The target was a DUF1993 domain-containing protein from Erythrobacteraceae.

Target sequence: MTLHQQSIAVYRTRLDTLAALLTKAESHPKGDALLEAKLAEDMHPLATQVRFVANLPGEALPRLTERSFTSREENATTLAEAKAQIAETAELLDSIDPDELVGTEDTIVLDLPNGMQFTMTAEQYVREWSLPNFYFHLTTAYALLRMAGLEIGKADFMPHMMKYMTKGPG

Starting minibinder sequence: MSPEELFAEALDNPPAYIFHKKNGNLYNKLADGRIMARIDGKYYDHDELTDEELEEIEEIMKQ

Every structure and effect on binding described here is a computed estimate, presumably a reasonable one, and none was measured.

The first mutant, A10K, was predicted to bind far worse than the starting design, which remained the template, the best design so far and the basis for further substitutions. A10, in the binder's first helix, had only grazed target L112 and N114. A long, charged lysine may have been hard to accommodate beside the leucine, but the mutant could not be placed reliably on the target, so its contacts were unknown.

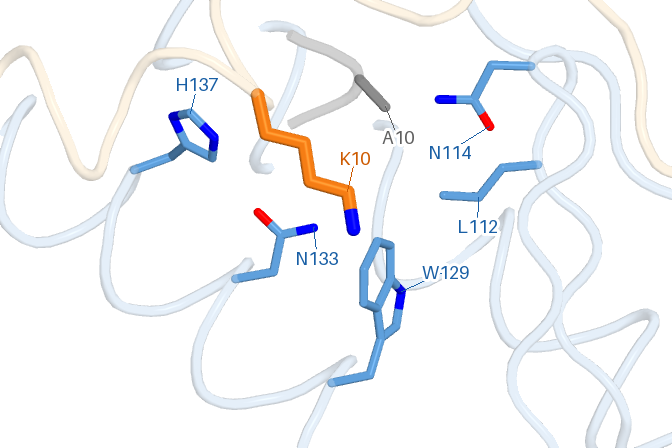
A10K laid onto the earlier pose near target L112, N114, W129, N133 and H137, with the old side chain gray, the new one orange and target residues blue. Here and below, any dashes link polar atoms that lie close in one sampled model; the description keeps to bonds found in a majority of the models.

Together, P15K, L26H and Y43W were predicted to be severely damaging. The binder's loop residue P15 had rested against target P113, whereas lysine found no lasting partner. H26 lay more closely against target P62 than leucine had, and W43 left target D111 for V109 and Q117. Binder N28 gained a hydrogen bond to D111, but M36 lost its contact with that aspartate and R38 its salt bridge. The new contacts apparently did not compensate, although no single substitution could be blamed.

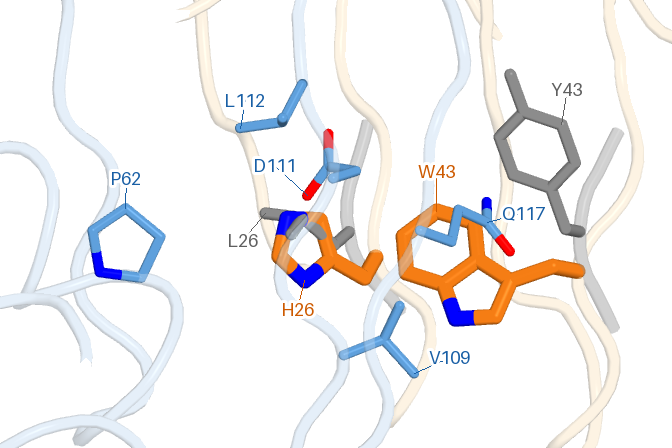
Y43W and L26H with target P62, V109, D111, L112 and Q117.

The mutant carrying D12S, N13D and E52D was predicted to bind worse. At the end of the binder's first helix, the backbone of D12 had formed a hydrogen bond with target H44, which N13 also brushed. Neither replacement held on to the histidine, and binder position 52 was out of steady contact in both designs. Binder Y17 also moved from target P113 to E73, displacing A16 as its partner. Release of H44 may have contributed to the decline.

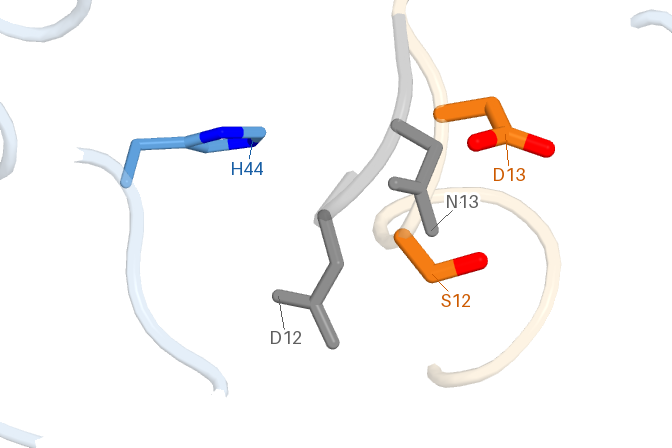
D12S and N13D beside target H44.

Y17L, K21R and A31V, introduced together, were predicted to weaken binding greatly. In the template, Y17 of the binder's first strand had paired backbones with target S71 and touched P113. K21 had made a salt bridge with target E66 and hydrogen bonds to the backbones of P62 and T65, while the loop residue A31 scarcely reached target E73. The mutant yielded no trustworthy arrangement, leaving open which change mattered.

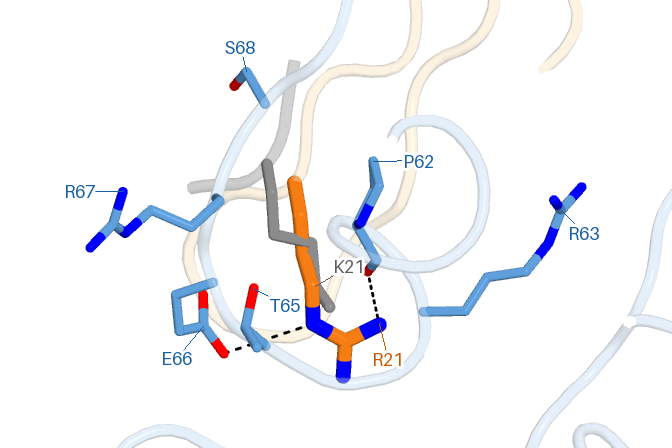
K21R with target P62, R63, T65, E66, R67 and S68.

F19L was predicted to bind better and became the template. F19, in the binder's first strand, had lain against E59, P62 and R63 of a target helix while pairing backbones with target F69. Leucine gave up R63 and kept the rest. A smaller nonpolar side chain may have let the strand settle more comfortably, a reminder that touching more residues need not mean a better fit.

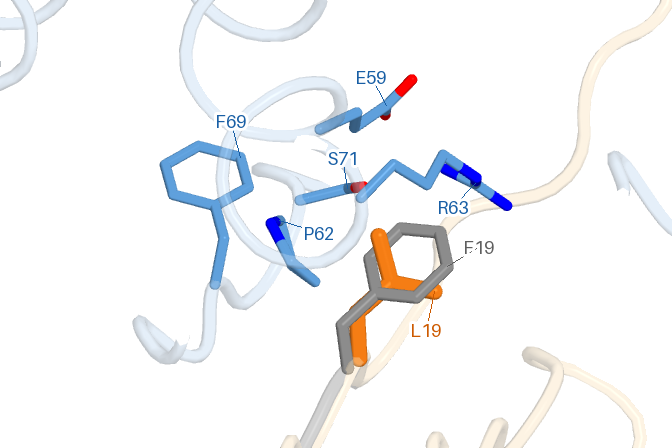
F19L among target E59, P62, R63, F69 and S71.

For the combination of N13K, R34F and R38F, the prediction was much poorer binding. Binder N13 had been at the fringe of target H44, and R34 had no regular partner. R38, in the third strand, had lain against target V109 and formed a salt bridge with D111. Phenylalanine cannot supply that charge, which offered a plausible explanation, but the modelled complex was too uncertain to confirm it.

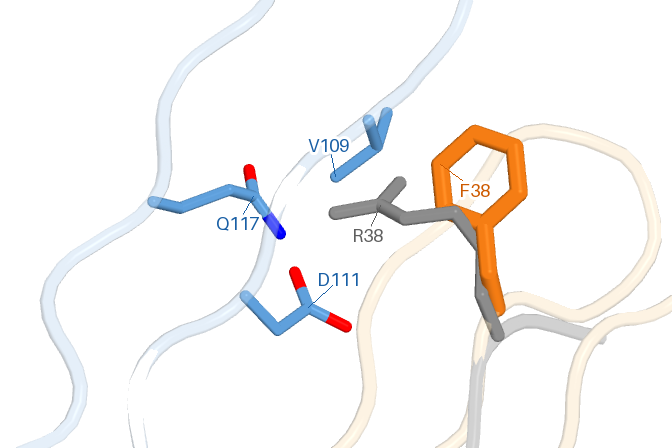
R38F near target V109, D111 and Q117.

A10V, L19Y and M36Q were jointly predicted to be damaging. V10 pressed more closely on target L112 and N114 than alanine had. Y19 reached target R63 and F69 in addition to leucine's partners, and Q36, in the third strand, exchanged methionine's contact with target D111 for a hydrogen bond to the backbone of P113. Binder I18 gained target T70, while K21 stopped resting on P62. The result was consistent with a ring being less suitable at 19, though the other substitutions could equally have been responsible.

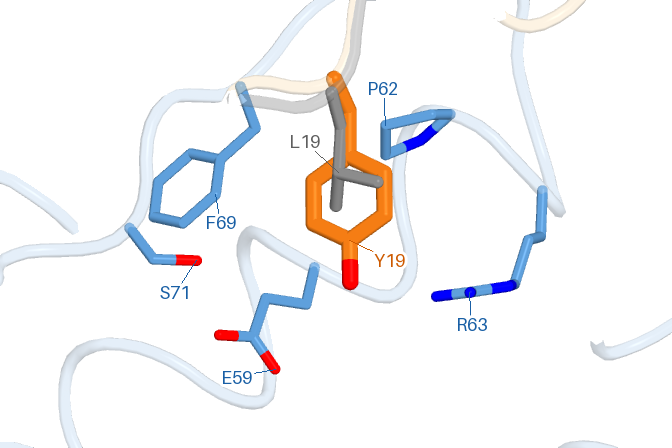
L19Y with target E59, P62, R63, F69 and S71.

The mutant with Y17Q, R34Y and M36Y was predicted to bind better, and all three substitutions passed into the template. Q17 preserved the backbone hydrogen bonds to target S71 but no longer touched P113. Y34 just reached that proline, and Y36 covered target D111, L112 and P113, adding L112 to methionine's partners. Elsewhere, binder L19 shifted from target E59 to F69, L26 settled against P62, and F7 lost L112. A broad aromatic face may have suited the target's exposed D111 to P113 stretch, but the gain belonged to the set as a whole.

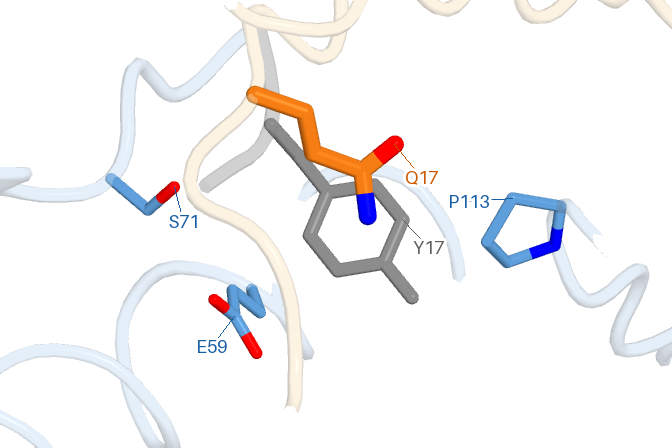
Y17Q with target E59, S71 and P113.

Q17T was predicted to bind far worse. Threonine made the same backbone hydrogen bonds to target S71 as glutamine, so the contacts did not explain the loss. Its branch next to the backbone, which glutamine and tyrosine both lack, might have fitted poorly where the two chains met.

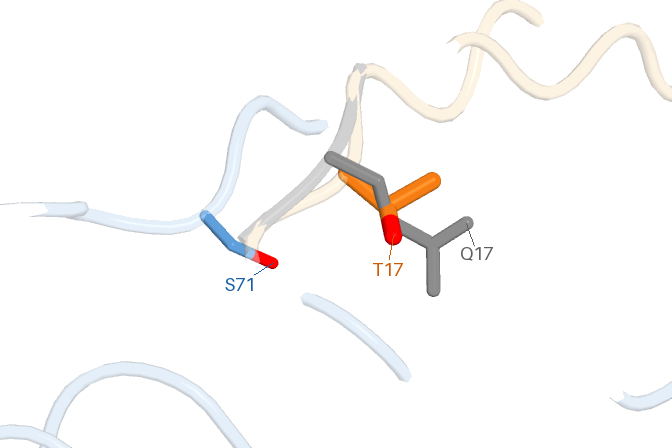
Q17T beside target S71.

A31V was predicted to be tolerated, with no clear change, and the template was kept. In this binder loop, valine turned alanine's glancing contact with target E73 into a closer one. A little more hydrocarbon against a charged glutamate presumably offered little benefit.

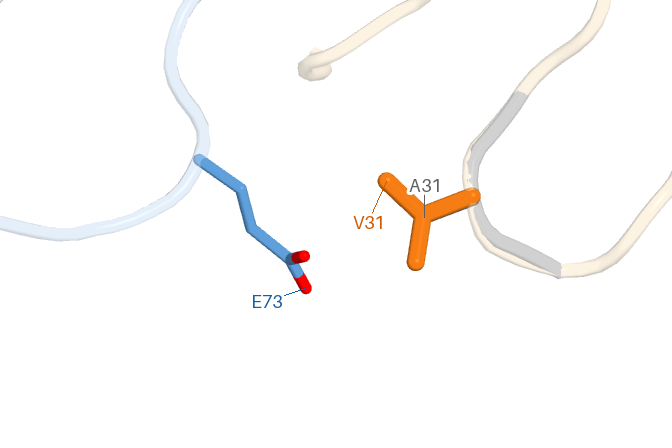
A31V beside target E73.

Combining A16K, K21R and R38H was predicted to be highly damaging. K16, in the loop before the binder's first strand, added a salt bridge with target E73 and a contact with S71. R21 retained lysine's interactions and also reached target R67. H38, however, lost the salt bridge to target D111 and hardly met V109. Binder Y36 lost target L112 and P113 and L19 lost F69, although the first helix gained contacts with L112, P113 and M116. The disruption around D111 seemed the likeliest cause, without excluding a cost from K16 or R21.

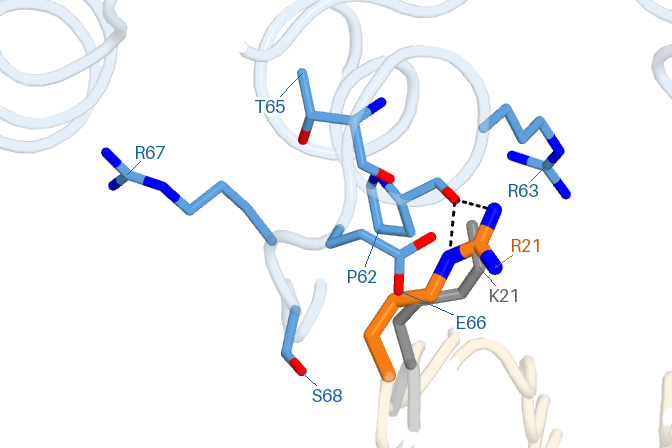
K21R surrounded by target P62, R63, T65, E66, R67 and S68.

A mutant bearing A10V, Q17Y and Y36Q was predicted to bind worse. V10 lay against target L112 and P113, and the restored Y17 kept the backbone bonds to S71. Q36 replaced tyrosine's broad contact with a hydrogen bond to the backbone of target L112. Binder L19 moved from target F69 back to E59, L26 lost P62, and F7 regained L112. Since two substitutions from the previous improvement were undone or replaced at once, their contributions remained entangled.

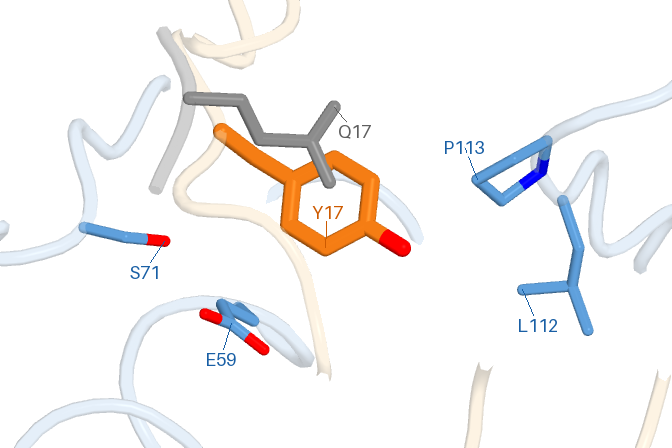
Q17Y with target E59, S71, L112 and P113.

Binding was predicted to be far worse with R38P. Proline lost both target V109 and the salt bridge to D111. Across the interface, binder K21 and L26 lost their packing against target P62 and L19 traded F69 for E59, while F7 and A10 closed on L112. Proline lacks a backbone NH as well as a charge, so it may also have distorted the binder's third strand.

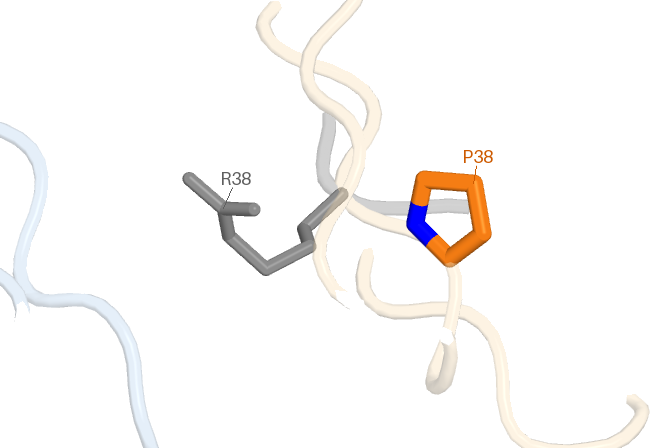
R38P, with the old binder laid onto the new pose and no target residue near enough to be drawn.

On its own, A10V was predicted to leave binding about the same and was not carried forward. Valine sat against target L112, P113 and N114, and binder F7 regained L112. The site thus seemed to admit a small nonpolar side chain, in contrast to lysine. This also suggested that the two earlier mutants containing A10V had suffered from their other substitutions.

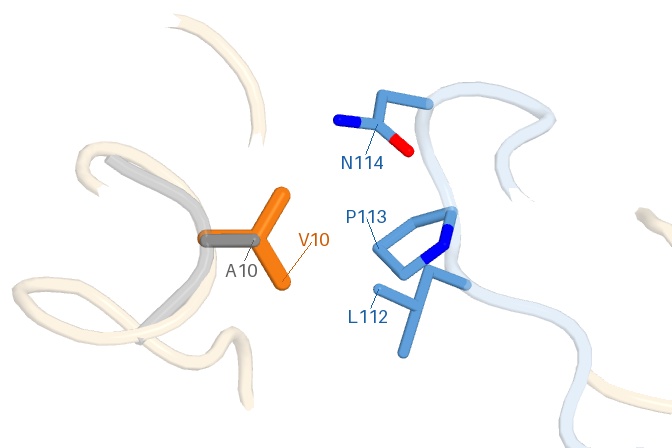
A10V against target L112, P113 and N114.

A31R was predicted to be tolerated without advantage, so the template stood. Arginine reached target E73, which alanine had only skimmed, and formed a salt bridge. Such a pair between two loops may recover little more than the cost of shedding water and restraining flexible side chains.

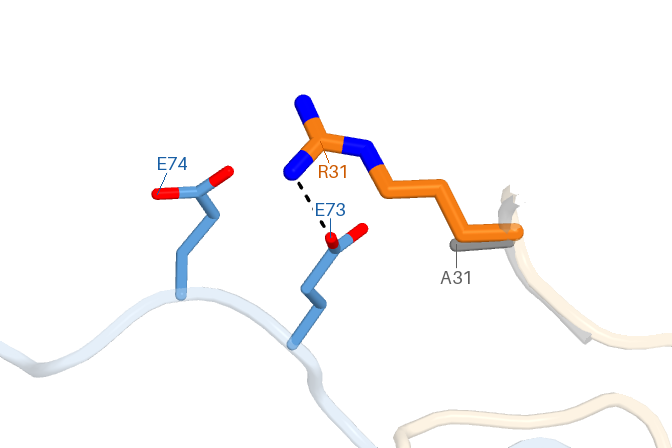
A31R near target E73 and E74.

L6K was predicted to make no appreciable difference and was not adopted. This position in the binder's first helix formed a hydrogen bond to target N114 through its backbone, with either leucine or lysine present. That probably explained its indifference to so large a change in side-chain chemistry.

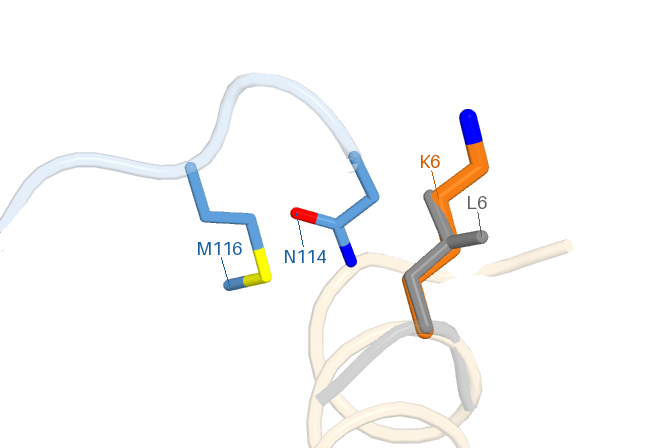
L6K near target N114 and M116.

R38Y was predicted to bind far worse. Tyrosine kept the contact with target V109 but lost the salt bridge to D111. Binder L19 again traded target F69 for E59, K21 lost its packing against P62, and F7 regained L112. Because tyrosine generally suits a strand and still reached V109, the missing positive charge was the simplest explanation, and one that fitted every replacement of R38.

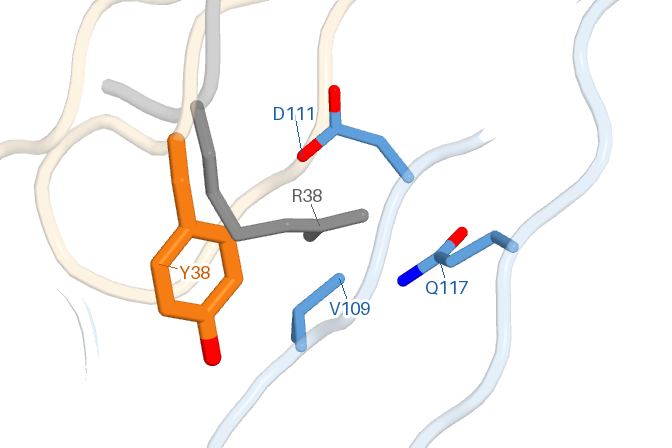
R38Y with target V109, D111 and Q117.

The best design overall carried Y17Q, F19L, R34Y and M36Y. It was predicted to bind far better than the starting design, with a confidently modelled interface.

Final minibinder sequence: MSPEELFAEALDNPPAQILHKKNGNLYNKLADGYIYARIDGKYYDHDELTDEELEEIEEIMKQ

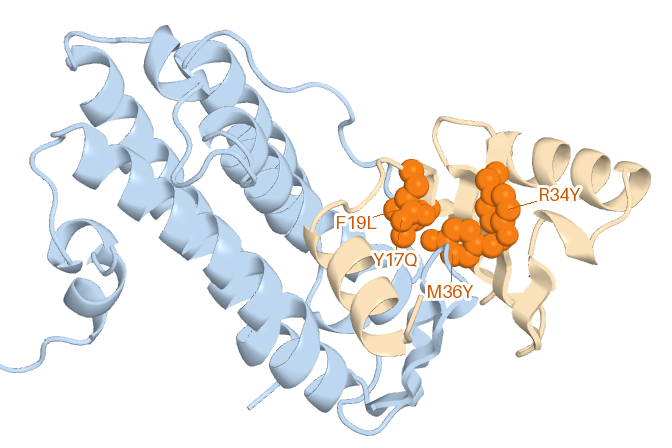
The whole final complex, with the target pale blue, the binder pale orange and the side chains that differ from the start shown as orange spheres.

The predictions favored a binder whose first strand paired with target F69 and S71, with leucine preferred to phenylalanine at 19 and glutamine strongly preferred to threonine at 17. On the third strand, they favored arginine at 38 opposite target D111 and, as part of a combined change, tyrosine at 36 across D111 to P113. The best design also retained nonpolar F7 and L11 against target W129, P14 against F52, P15 and L30 against P113, the D12 backbone bond to H44, and K21 beside E66, though none of these was tested alone. Position 10 suited a small nonpolar residue, while 6 and 31 accepted substitutions without predicted gain. The changes to avoid were lysine at 10, threonine at 17 and loss of the arginine at 38, and extra contacts with target E73 brought no predicted reward.